The target is a ferrous iron transporter FeoA-like domain-containing protein from Gammaproteobacteria.

Target sequence: MNAQKEVTPLDRLDVGTQARIAEIHGDRAMARRLLSLGLRVGSEISVVQHRKRGVVVASAGTRVALGACIADKLLMQTIDNH

Starting antibody Fv, numbered sequentially along each chain: VH: EVKLLESGPGLVQPSQTLSLTCTVSGFSKKHHRDSWVRQPPGKGLEWIAAIKRDGEKFYNSALKSRLSINRDTSKSQVFLKMNSLQTEDTAIYFCTRVNSQNSAYYWGPGTMVTVSS VL: DIQMTQSPPSLSASLGDKVTITCQASQDRLHHRAWYQQKPGKAPRQLIRYLFRRQLGTPSRFSGSGSGRDFSFSISNVASEDIASYYCLQDGDTYTFGAGTKLEIK

Backbone model:
């Protein structure tokens, strides 16, 4: 079996982590809201800041604030070296 | 290899304060979420408390008034304090860690705490 | 707080059977659902996370599924090494375990 790529919910990634959205596991409405913000499977982001109820990411030169409910439904594949 | 090891008093009396230490050894990333989980003899798992990589703390609401979780990152240690012990607090206490970047998880072997007169 | 209702509390199966354990959470949190195996005297071992994803080293006969507040765990082709207690979990900022299911082999 080929090595499986590890995924991590967005809300668990450390500040400064660069990652790609691997999977979106919310409902259709959430996926559409993310798309309107320029976020879809394959989008690359970096984690800018953790907040009490969510996370701020940078994507394509802009910052997007995502609530905790959204962040824990995005599975991310890290693309940074440690 | 990351390893977790719990240490504690073993036997304590009711009304006393429990102090547990989880020592993490091996090569580990500094960005971890740590938790304490207990298991009374013959019973299920009960999560107690957690401390996130940024220091934010979370507690089981039924136990919160008696709990304190703290971390010393320079010594790679996580601490649990539980006040006003009762016999129902007799359990194996486990520490656990999740790496916040790749979700790798680790459990210690647990330490038995007996609360008895 | 999140409540977890896990059933059944115990199961008896023959080798080769398929068994299913269910959990109902009080809240809908898809990626925060996991299943643990615990053998006597040992620390729990996570078999499945994010509802259905097997951990590295988890045999393919273990599977998870669910939607909404309901989720389930199945063991196909039950083997003697599967004798253990099994716990559902909803994790996140706080964790809630189900009460557990003891699996015995006839």
């Amino acid at each position: 079996m080929n090595a499986q790529k590890e995924v991590t919910p967005l809300d668990r990634l450390d500040v400064g982590t660069q990652a790609r959205i691997a999977e979106i596991h919310g409902d259709r409405a959430m996926a559409r809201r993310l798309l309107s913000l320029g976020l879809r499977v394959g989008s690359e982001i970096s984690v800018v800041q953790h907040r009490k109820r969510g996370v701020v990411v940078a994507s394509a030169g802009t910052r997007v604030a995502l609530g905790a409910c959204i962040a824990d439904k995005l599975l991310m594949q890290t693309i940074d070296n440690h | 290899e990351v390893k977790l090891l719990e240490s504690g008093p073993g036997l304590v009396q009711p009304s006393q304060t429990l102090s547990l230490t989880c020592t993490v050894s091996g090569f580990s990333k500094k960005h971890h979420r740590d938790s304490w989980v207990r298991q009374p003899p013959g019973k299920g798992l009960e999560w107690i408390a957690a401390i996130k990589r940024d220091g934010e703390k979370f507690y089981n609401s039924a136990l919160k008034s008696r709990l304190s979780i703290n971390r010393d990152t320079s010594k790679s240690q996580v601490f649990l304090k539980m006040n006003s012990l009762q016999t129902e607090d007799t359990a194996i206490y486990f520490c656990t860690r999740v790496n916040s970047q790749n979700s790798a998880y680790y459990w210690g072997p647990g330490t038995m705490v007996t609360v008895s007169s | 707080d999140i409540q977890m209702t896990q059933s059944p509390p115990s199961l008896s199966a023959s080798l080769g059977d398929k068994v299913t354990i269910t959990c109902q959470a009080s809240q809908d949190r898809l990626h925060h659902r996991a299943w643990y195996q615990q053998k006597p005297g040992k620390a729990p071992r996570q078999l499945i996370r994010y509802l259905f994803r097997r951990q590295l080293g988890t045999p393919s006969r273990f599977s998870g599924s669910g939607s909404g507040r309901d989720f389930s765990f199945s063991i196909s082709n039950v083997a003697s090494e599967d004798i253990a207690s099994y716990y559902c979990l909803q994790d996140g900022d706080t964790y809630t375990f189900g009460a557990g299911t003891k699996l015995e082999i006839k």

All structures and effects described here are computational predictions, and none has been tested experimentally.

## Candidate 1

The first candidate changed Q to E at heavy-chain position 101 (CDR-H3) and R to K at light-chain position 53 (CDR-L2). Predicted affinity was about level with the starting design, which remained the parent sequence, the best so far and the basis for comparison. Q101 had made a backbone hydrogen bond to target T8, while light-chain R53 lay against target V7 and formed a salt bridge with E23. Lysine kept the charge, but the new complex was too uncertain to show whether that bridge survived.

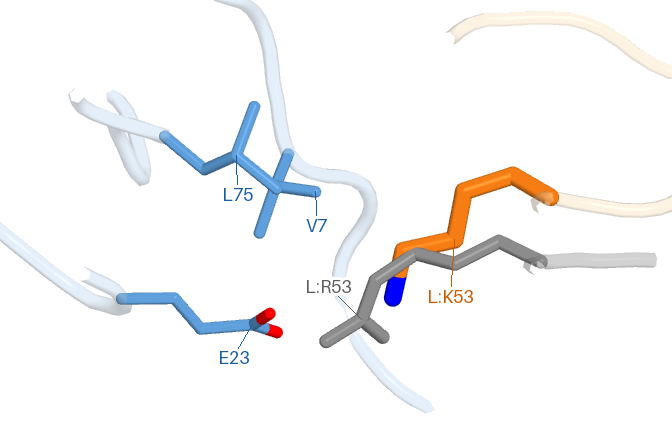
Light-chain R53K near target V7, E23 and L75, with the old side chain gray, the new one orange and target residues blue. Dashes in these pictures mark polar contacts in a single prediction; the text counts only contacts that most of the models share.

## Candidate 2

With S to F at heavy-chain position 100 (CDR-H3) and L to V at light-chain position 30 (CDR-L1), computed binding went up, and this became the parent sequence. S100 had hydrogen-bonded to target D14. F100 instead rested against target R12, a plausible partner because aromatic rings sit well on arginine, while heavy-chain K30 and H32 took over D14. Light-chain position 30 moved from target H25 to K73 and gained a backbone hydrogen bond to D72. Either mutation could have supplied the gain.

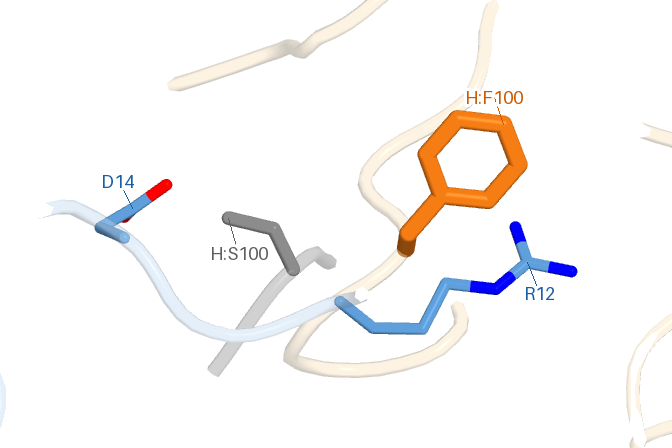
Heavy-chain S100F with target R12 and D14.

## Candidate 3

Q to E at heavy-chain position 101, paired this time with D to A at light-chain position 28 (CDR-L1), decreased predicted affinity. In the parent sequence, Q101 touched target L13 and hydrogen-bonded to the backbone of D14, and D28 formed a salt bridge with target K73. No reliable structure emerged. Alanine could not keep that bridge, and glutamate may have been unwelcome beside the acidic D14.

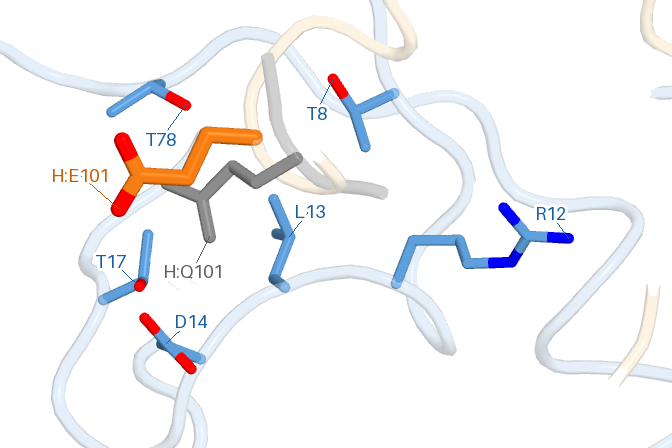
Heavy-chain Q101E with target T8, R12, L13, D14, T17 and T78.

## Candidate 4

This candidate combined H to Y at heavy-chain position 32 (CDR-H1) with R to N at light-chain position 29 (CDR-L1). Computed binding went down. H32 had hydrogen-bonded to target D14, whereas R29 only grazed target D11 and D72. The mutations put a larger ring at a polar contact and removed a positive charge near acidic residues, but the new arrangement was uncertain and neither could be singled out.

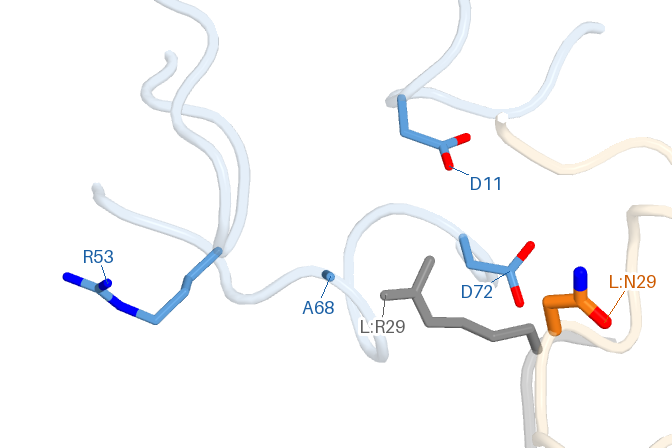
Light-chain R29N with target D11, R53, A68 and D72.

## Candidate 5

Changing F to E at heavy-chain position 100 and D to Y at light-chain position 28 lowered predicted affinity. Both the ring against target R12 and the acid paired with target K73 were gone. Glutamate could in principle pair with R12, but there was no dependable model of the complex to show it doing so.

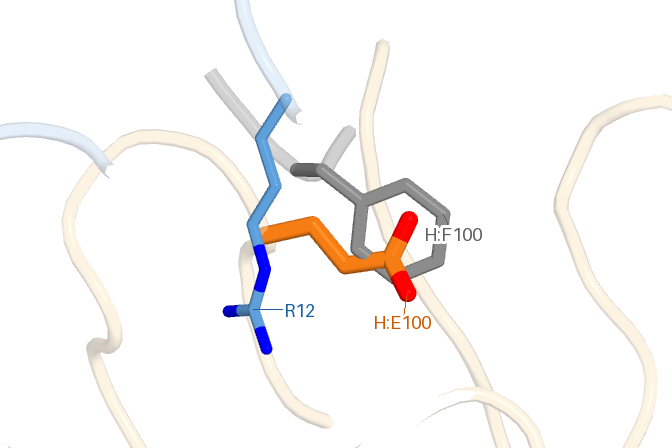
Heavy-chain F100E with target R12.

## Candidate 6

After S to N at heavy-chain position 103 (CDR-H3) and V to T at light-chain position 30, computed binding hardly moved, so the parent sequence stayed. N103 hydrogen-bonded to target E6, which serine had only brushed. T30 kept the backbone hydrogen bond to target D72 but lost valine's packing against K73. The changes may have offset each other, or both may have mattered little.

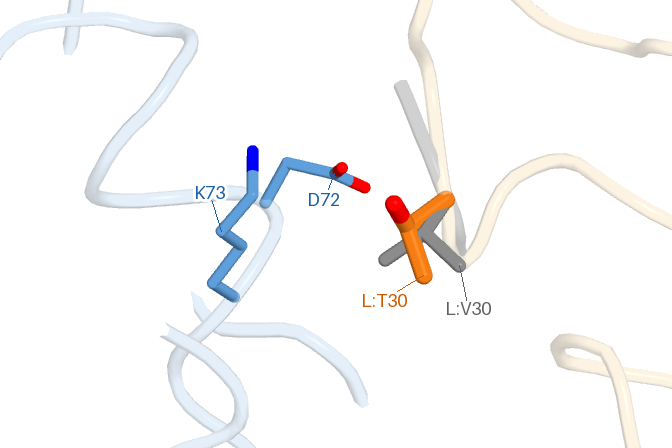
Light-chain V30T with target D72 and K73.

## Candidate 7

Two light-chain mutations, V to P at position 30 and R to L at position 53, left predicted affinity essentially unchanged, and neither was kept. Proline still lay against target K73, but the backbone hydrogen bond to D72 disappeared. Position 53 exchanged a salt bridge with target E6 for nonpolar contact with V7, and light-chain F52 settled against target L75. The added packing may have made up for the lost polar bonds.

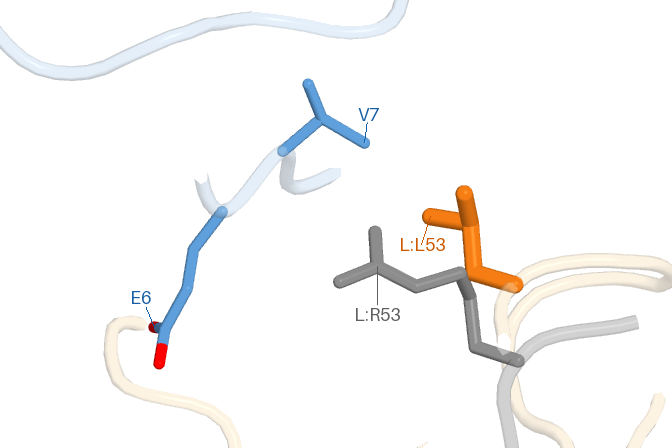
Light-chain R53L with target E6 and V7.

## Candidate 8

Next came V to R at light-chain position 30 and R to H at light-chain position 49, in the framework. Computed binding held steady, and the parent sequence was retained. R30 replaced valine's contacts with packing and a salt bridge at target D72. The shorter, mostly neutral H49 lost arginine's bridge to target E6, so the result may reflect one charge pair traded for another.

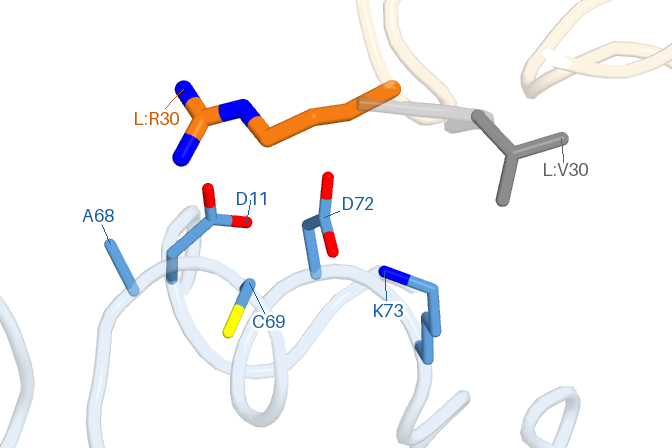
Light-chain V30R with target D11, A68, C69, D72 and K73.

## Candidate 9

Predicted affinity decreased with H to K at heavy-chain position 31 (CDR-H1). H31 had no consistent contact with the target in the parent sequence, and the lysine variant could not be placed reliably, so the contacts did not explain the loss.

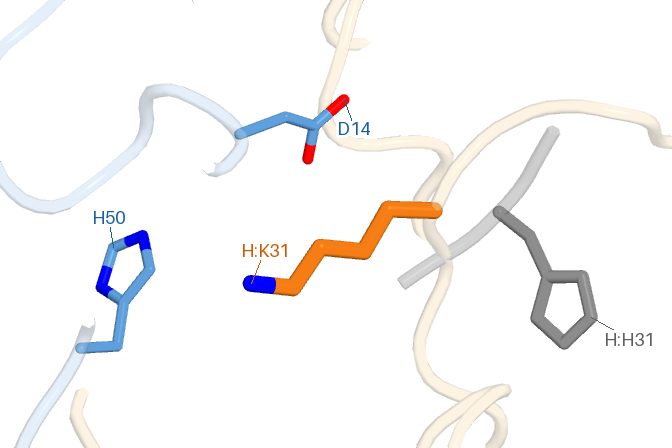
Heavy-chain H31K, laid onto the earlier design's pose, with target D14 and H50.

## Candidate 10

H to Y at heavy-chain position 32, now on its own, sent computed binding down. This mutation was therefore unfavorable even without its partner from candidate 4. Although the structure was again uncertain, the longer tyrosine may have been unable to reproduce histidine's hydrogen bond to target D14.

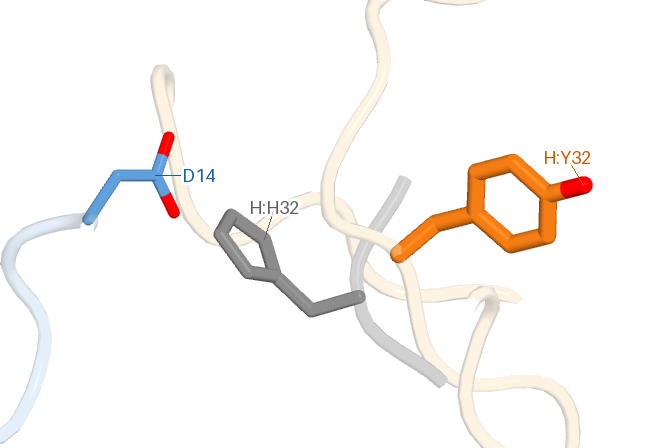
Heavy-chain H32Y, laid onto the earlier design's pose, with target D14.

## Candidate 11

H to L at light-chain position 31 (CDR-L1) increased predicted affinity and was carried forward. Histidine had packed against target P9, H25 and L75 and hydrogen-bonded to H25 and D72. Leucine gave up those bonds but kept the packing and extended it to D72, K73 and L74, while light-chain F52 came against L75. With no other mutation present, the gain suggested that this largely nonpolar patch valued a close hydrophobic fit above histidine's polar bonds.

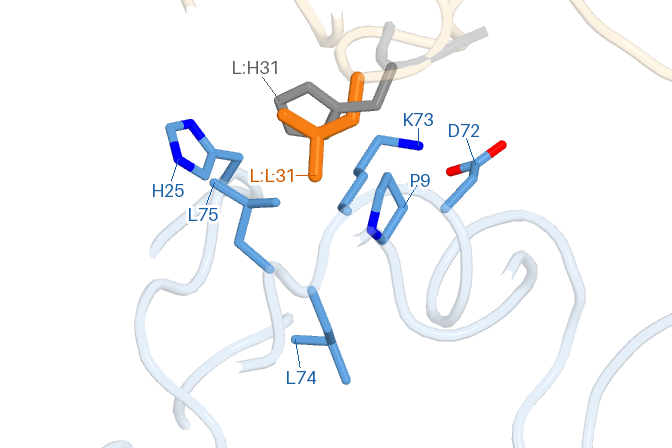
Light-chain H31L with target P9, H25, D72, K73, L74 and L75.

## Candidate 12

When D became K at light-chain position 28, computed binding fell sharply. D28 had a backbone hydrogen bond to target K73 in this parent sequence and a salt bridge in the previous one, whereas K28 made no lasting contact. Further away, heavy-chain H32 and S103 lost their hydrogen bonds to target D14 and E6. Repulsion between the lysines may have shifted the binder. A preference for an acid here would also fit the declines in candidates 3 and 5.

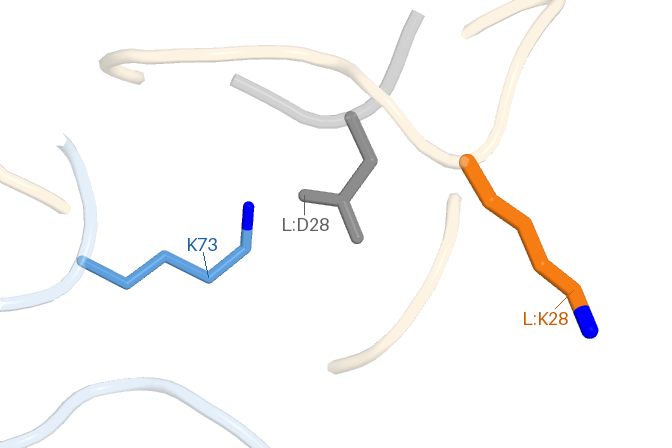
Light-chain D28K with target K73.

## Candidate 13

The light chain received V to G at position 30 and G to S at position 92 (CDR-L3). Predicted affinity increased, making this the new parent sequence. Position 30 touched the target only lightly before and after. G92 had merely skimmed target R12, but serine hydrogen-bonded to target R53. Light-chain R29 left its salt bridge with target D72 to lie against that same arginine despite their like charges, and light-chain L31 gained a backbone-to-backbone hydrogen bond with D72. Glycine may have let the loop settle, though its effect could not be separated from serine's.

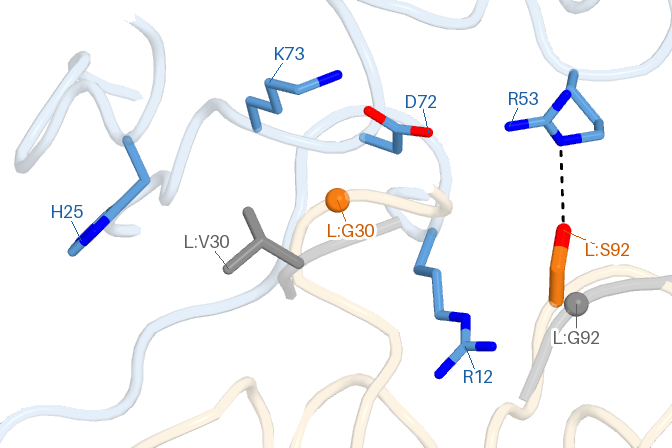
Light-chain V30G and G92S with target R12, H25, R53, D72 and K73.

## Candidate 14

Computed binding went down after two heavy-chain mutations in CDR-H3, N to P at position 99 and Q to S at position 101. Position 99 had no stable target contact in either form, and S101 skirted less of the target than glutamine had. Heavy-chain H32 lost its bond to target D14, while light-chain R29 moved from target R53 into salt bridges with D11 and D72. A reshaped loop may have disturbed the wider interface.

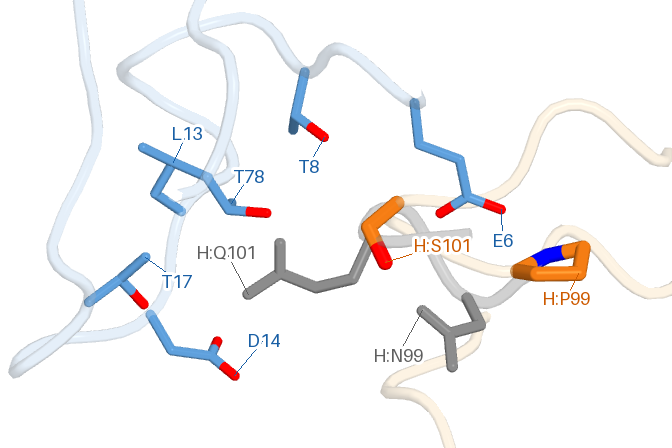
Heavy-chain Q101S and N99P with target E6, T8, L13, D14, T17 and T78.

## Candidate 15

R to E at light-chain position 29, together with L to M at light-chain position 31, reduced predicted affinity. Glutamate might have relieved the repulsion with target R53, but it ended up beside the acidic D72, and the packing on R53 was lost. M31 kept the backbone bond to D72 but no longer packed against it or target P9. Either the new charge clash or the looser fit could have been responsible.

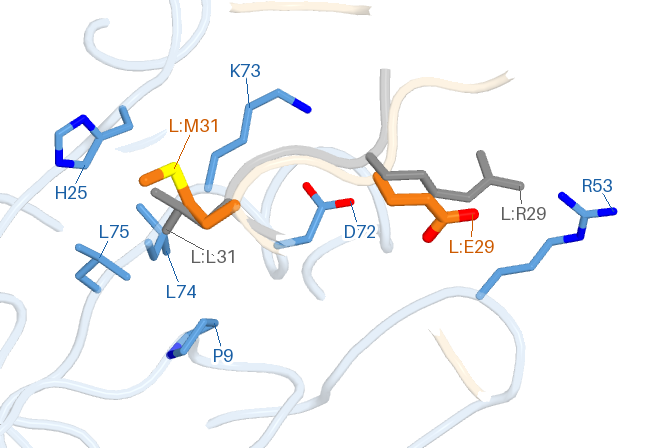
Light-chain L31M and R29E with target P9, H25, R53, D72, K73, L74 and L75.

## Candidate 16

With R to Y at heavy-chain position 53 (CDR-H2), computed binding declined. The arginine had no regular target contact, while tyrosine hydrogen-bonded to target D14, as did heavy-chain H31. However, heavy-chain H32 lost its own bond to D14 and S103 lost its bond to E6. The new contacts seem to have displaced more useful ones.

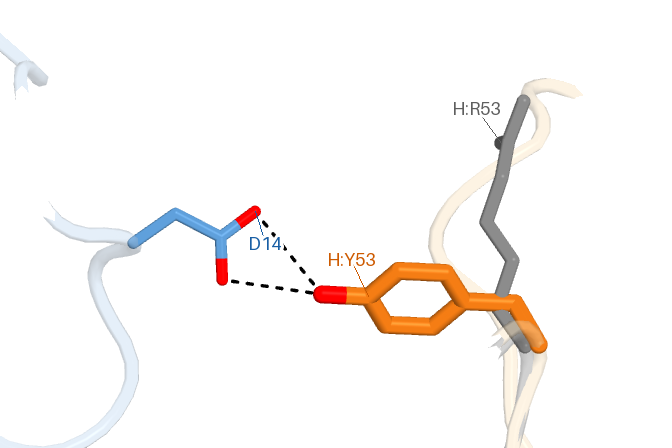
Heavy-chain R53Y with target D14, the old binder laid onto the new pose.

## Candidate 17

Combining R to Y at heavy-chain position 53 with K to R at heavy-chain position 29 (CDR-H1) decreased predicted affinity. Neither residue at position 29 engaged the target consistently. Y53 again reached target D14, and the heavy-chain H32 and S103 bonds again vanished, suggesting that the conservative second mutation left the same problem in place.

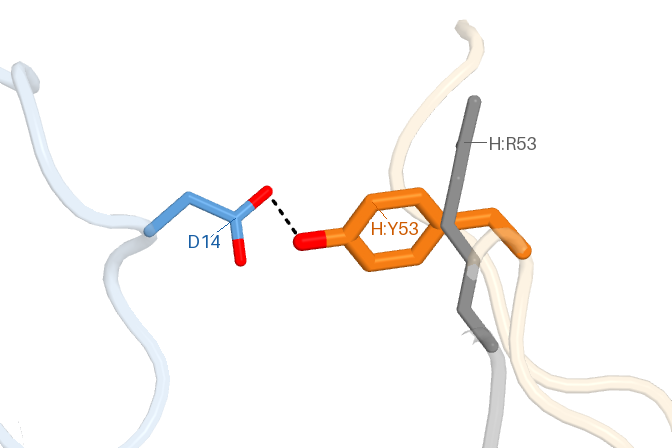
Heavy-chain R53Y with target D14.

## The resulting design

Candidate 13 was the best overall, with a confidently modelled interface and far higher predicted affinity than the start. It carried S to F at heavy-chain position 100 and, in the light chain, L to G at 30, H to L at 31 and G to S at 92.

Final sequence: VH: EVKLLESGPGLVQPSQTLSLTCTVSGFSKKHHRDSWVRQPPGKGLEWIAAIKRDGEKFYNSALKSRLSINRDTSKSQVFLKMNSLQTEDTAIYFCTRVNFQNSAYYWGPGTMVTVSS VL: DIQMTQSPPSLSASLGDKVTITCQASQDRGLHRAWYQQKPGKAPRQLIRYLFRRQLGTPSRFSGSGSGRDFSFSISNVASEDIASYYCLQDSDTYTFGAGTKLEIK

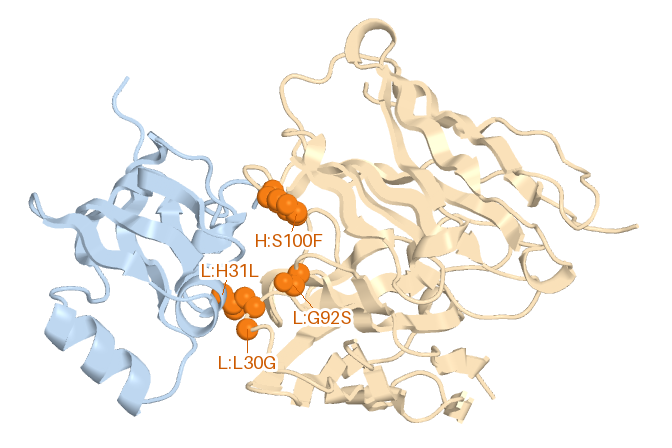
The whole final complex, with the target pale blue, the binder pale orange and side chains that differ from the start as orange spheres.

## What the predictions favor

The clearest gain came from leucine at light-chain position 31, against target P9, H25 and D72 to L75, with light-chain Y50 and F52 packing nearby. Around this patch, the predictions favor matched charges: light-chain D28 with target K73, and light-chain D91 with target R12, although D91 was never varied. They also favor heavy-chain H32 at target D14, alongside the salt bridge from heavy-chain K30.

An aromatic ring at heavy-chain position 100 against target R12, and a small hydroxyl at light-chain position 92 for target R53, both appeared useful, though each arrived with another mutation. Light-chain position 30 seemed tolerant. Light-chain R49 and R53 met target E6 and E23, but each was replaced in paired mutations without a net predicted loss.

The predictions argue against lysine at light-chain position 28 or heavy-chain position 31, and against tyrosine at heavy-chain position 32 or 53. They also discourage new contacts that come at the cost of the hydrogen bond between heavy-chain H32 and target D14.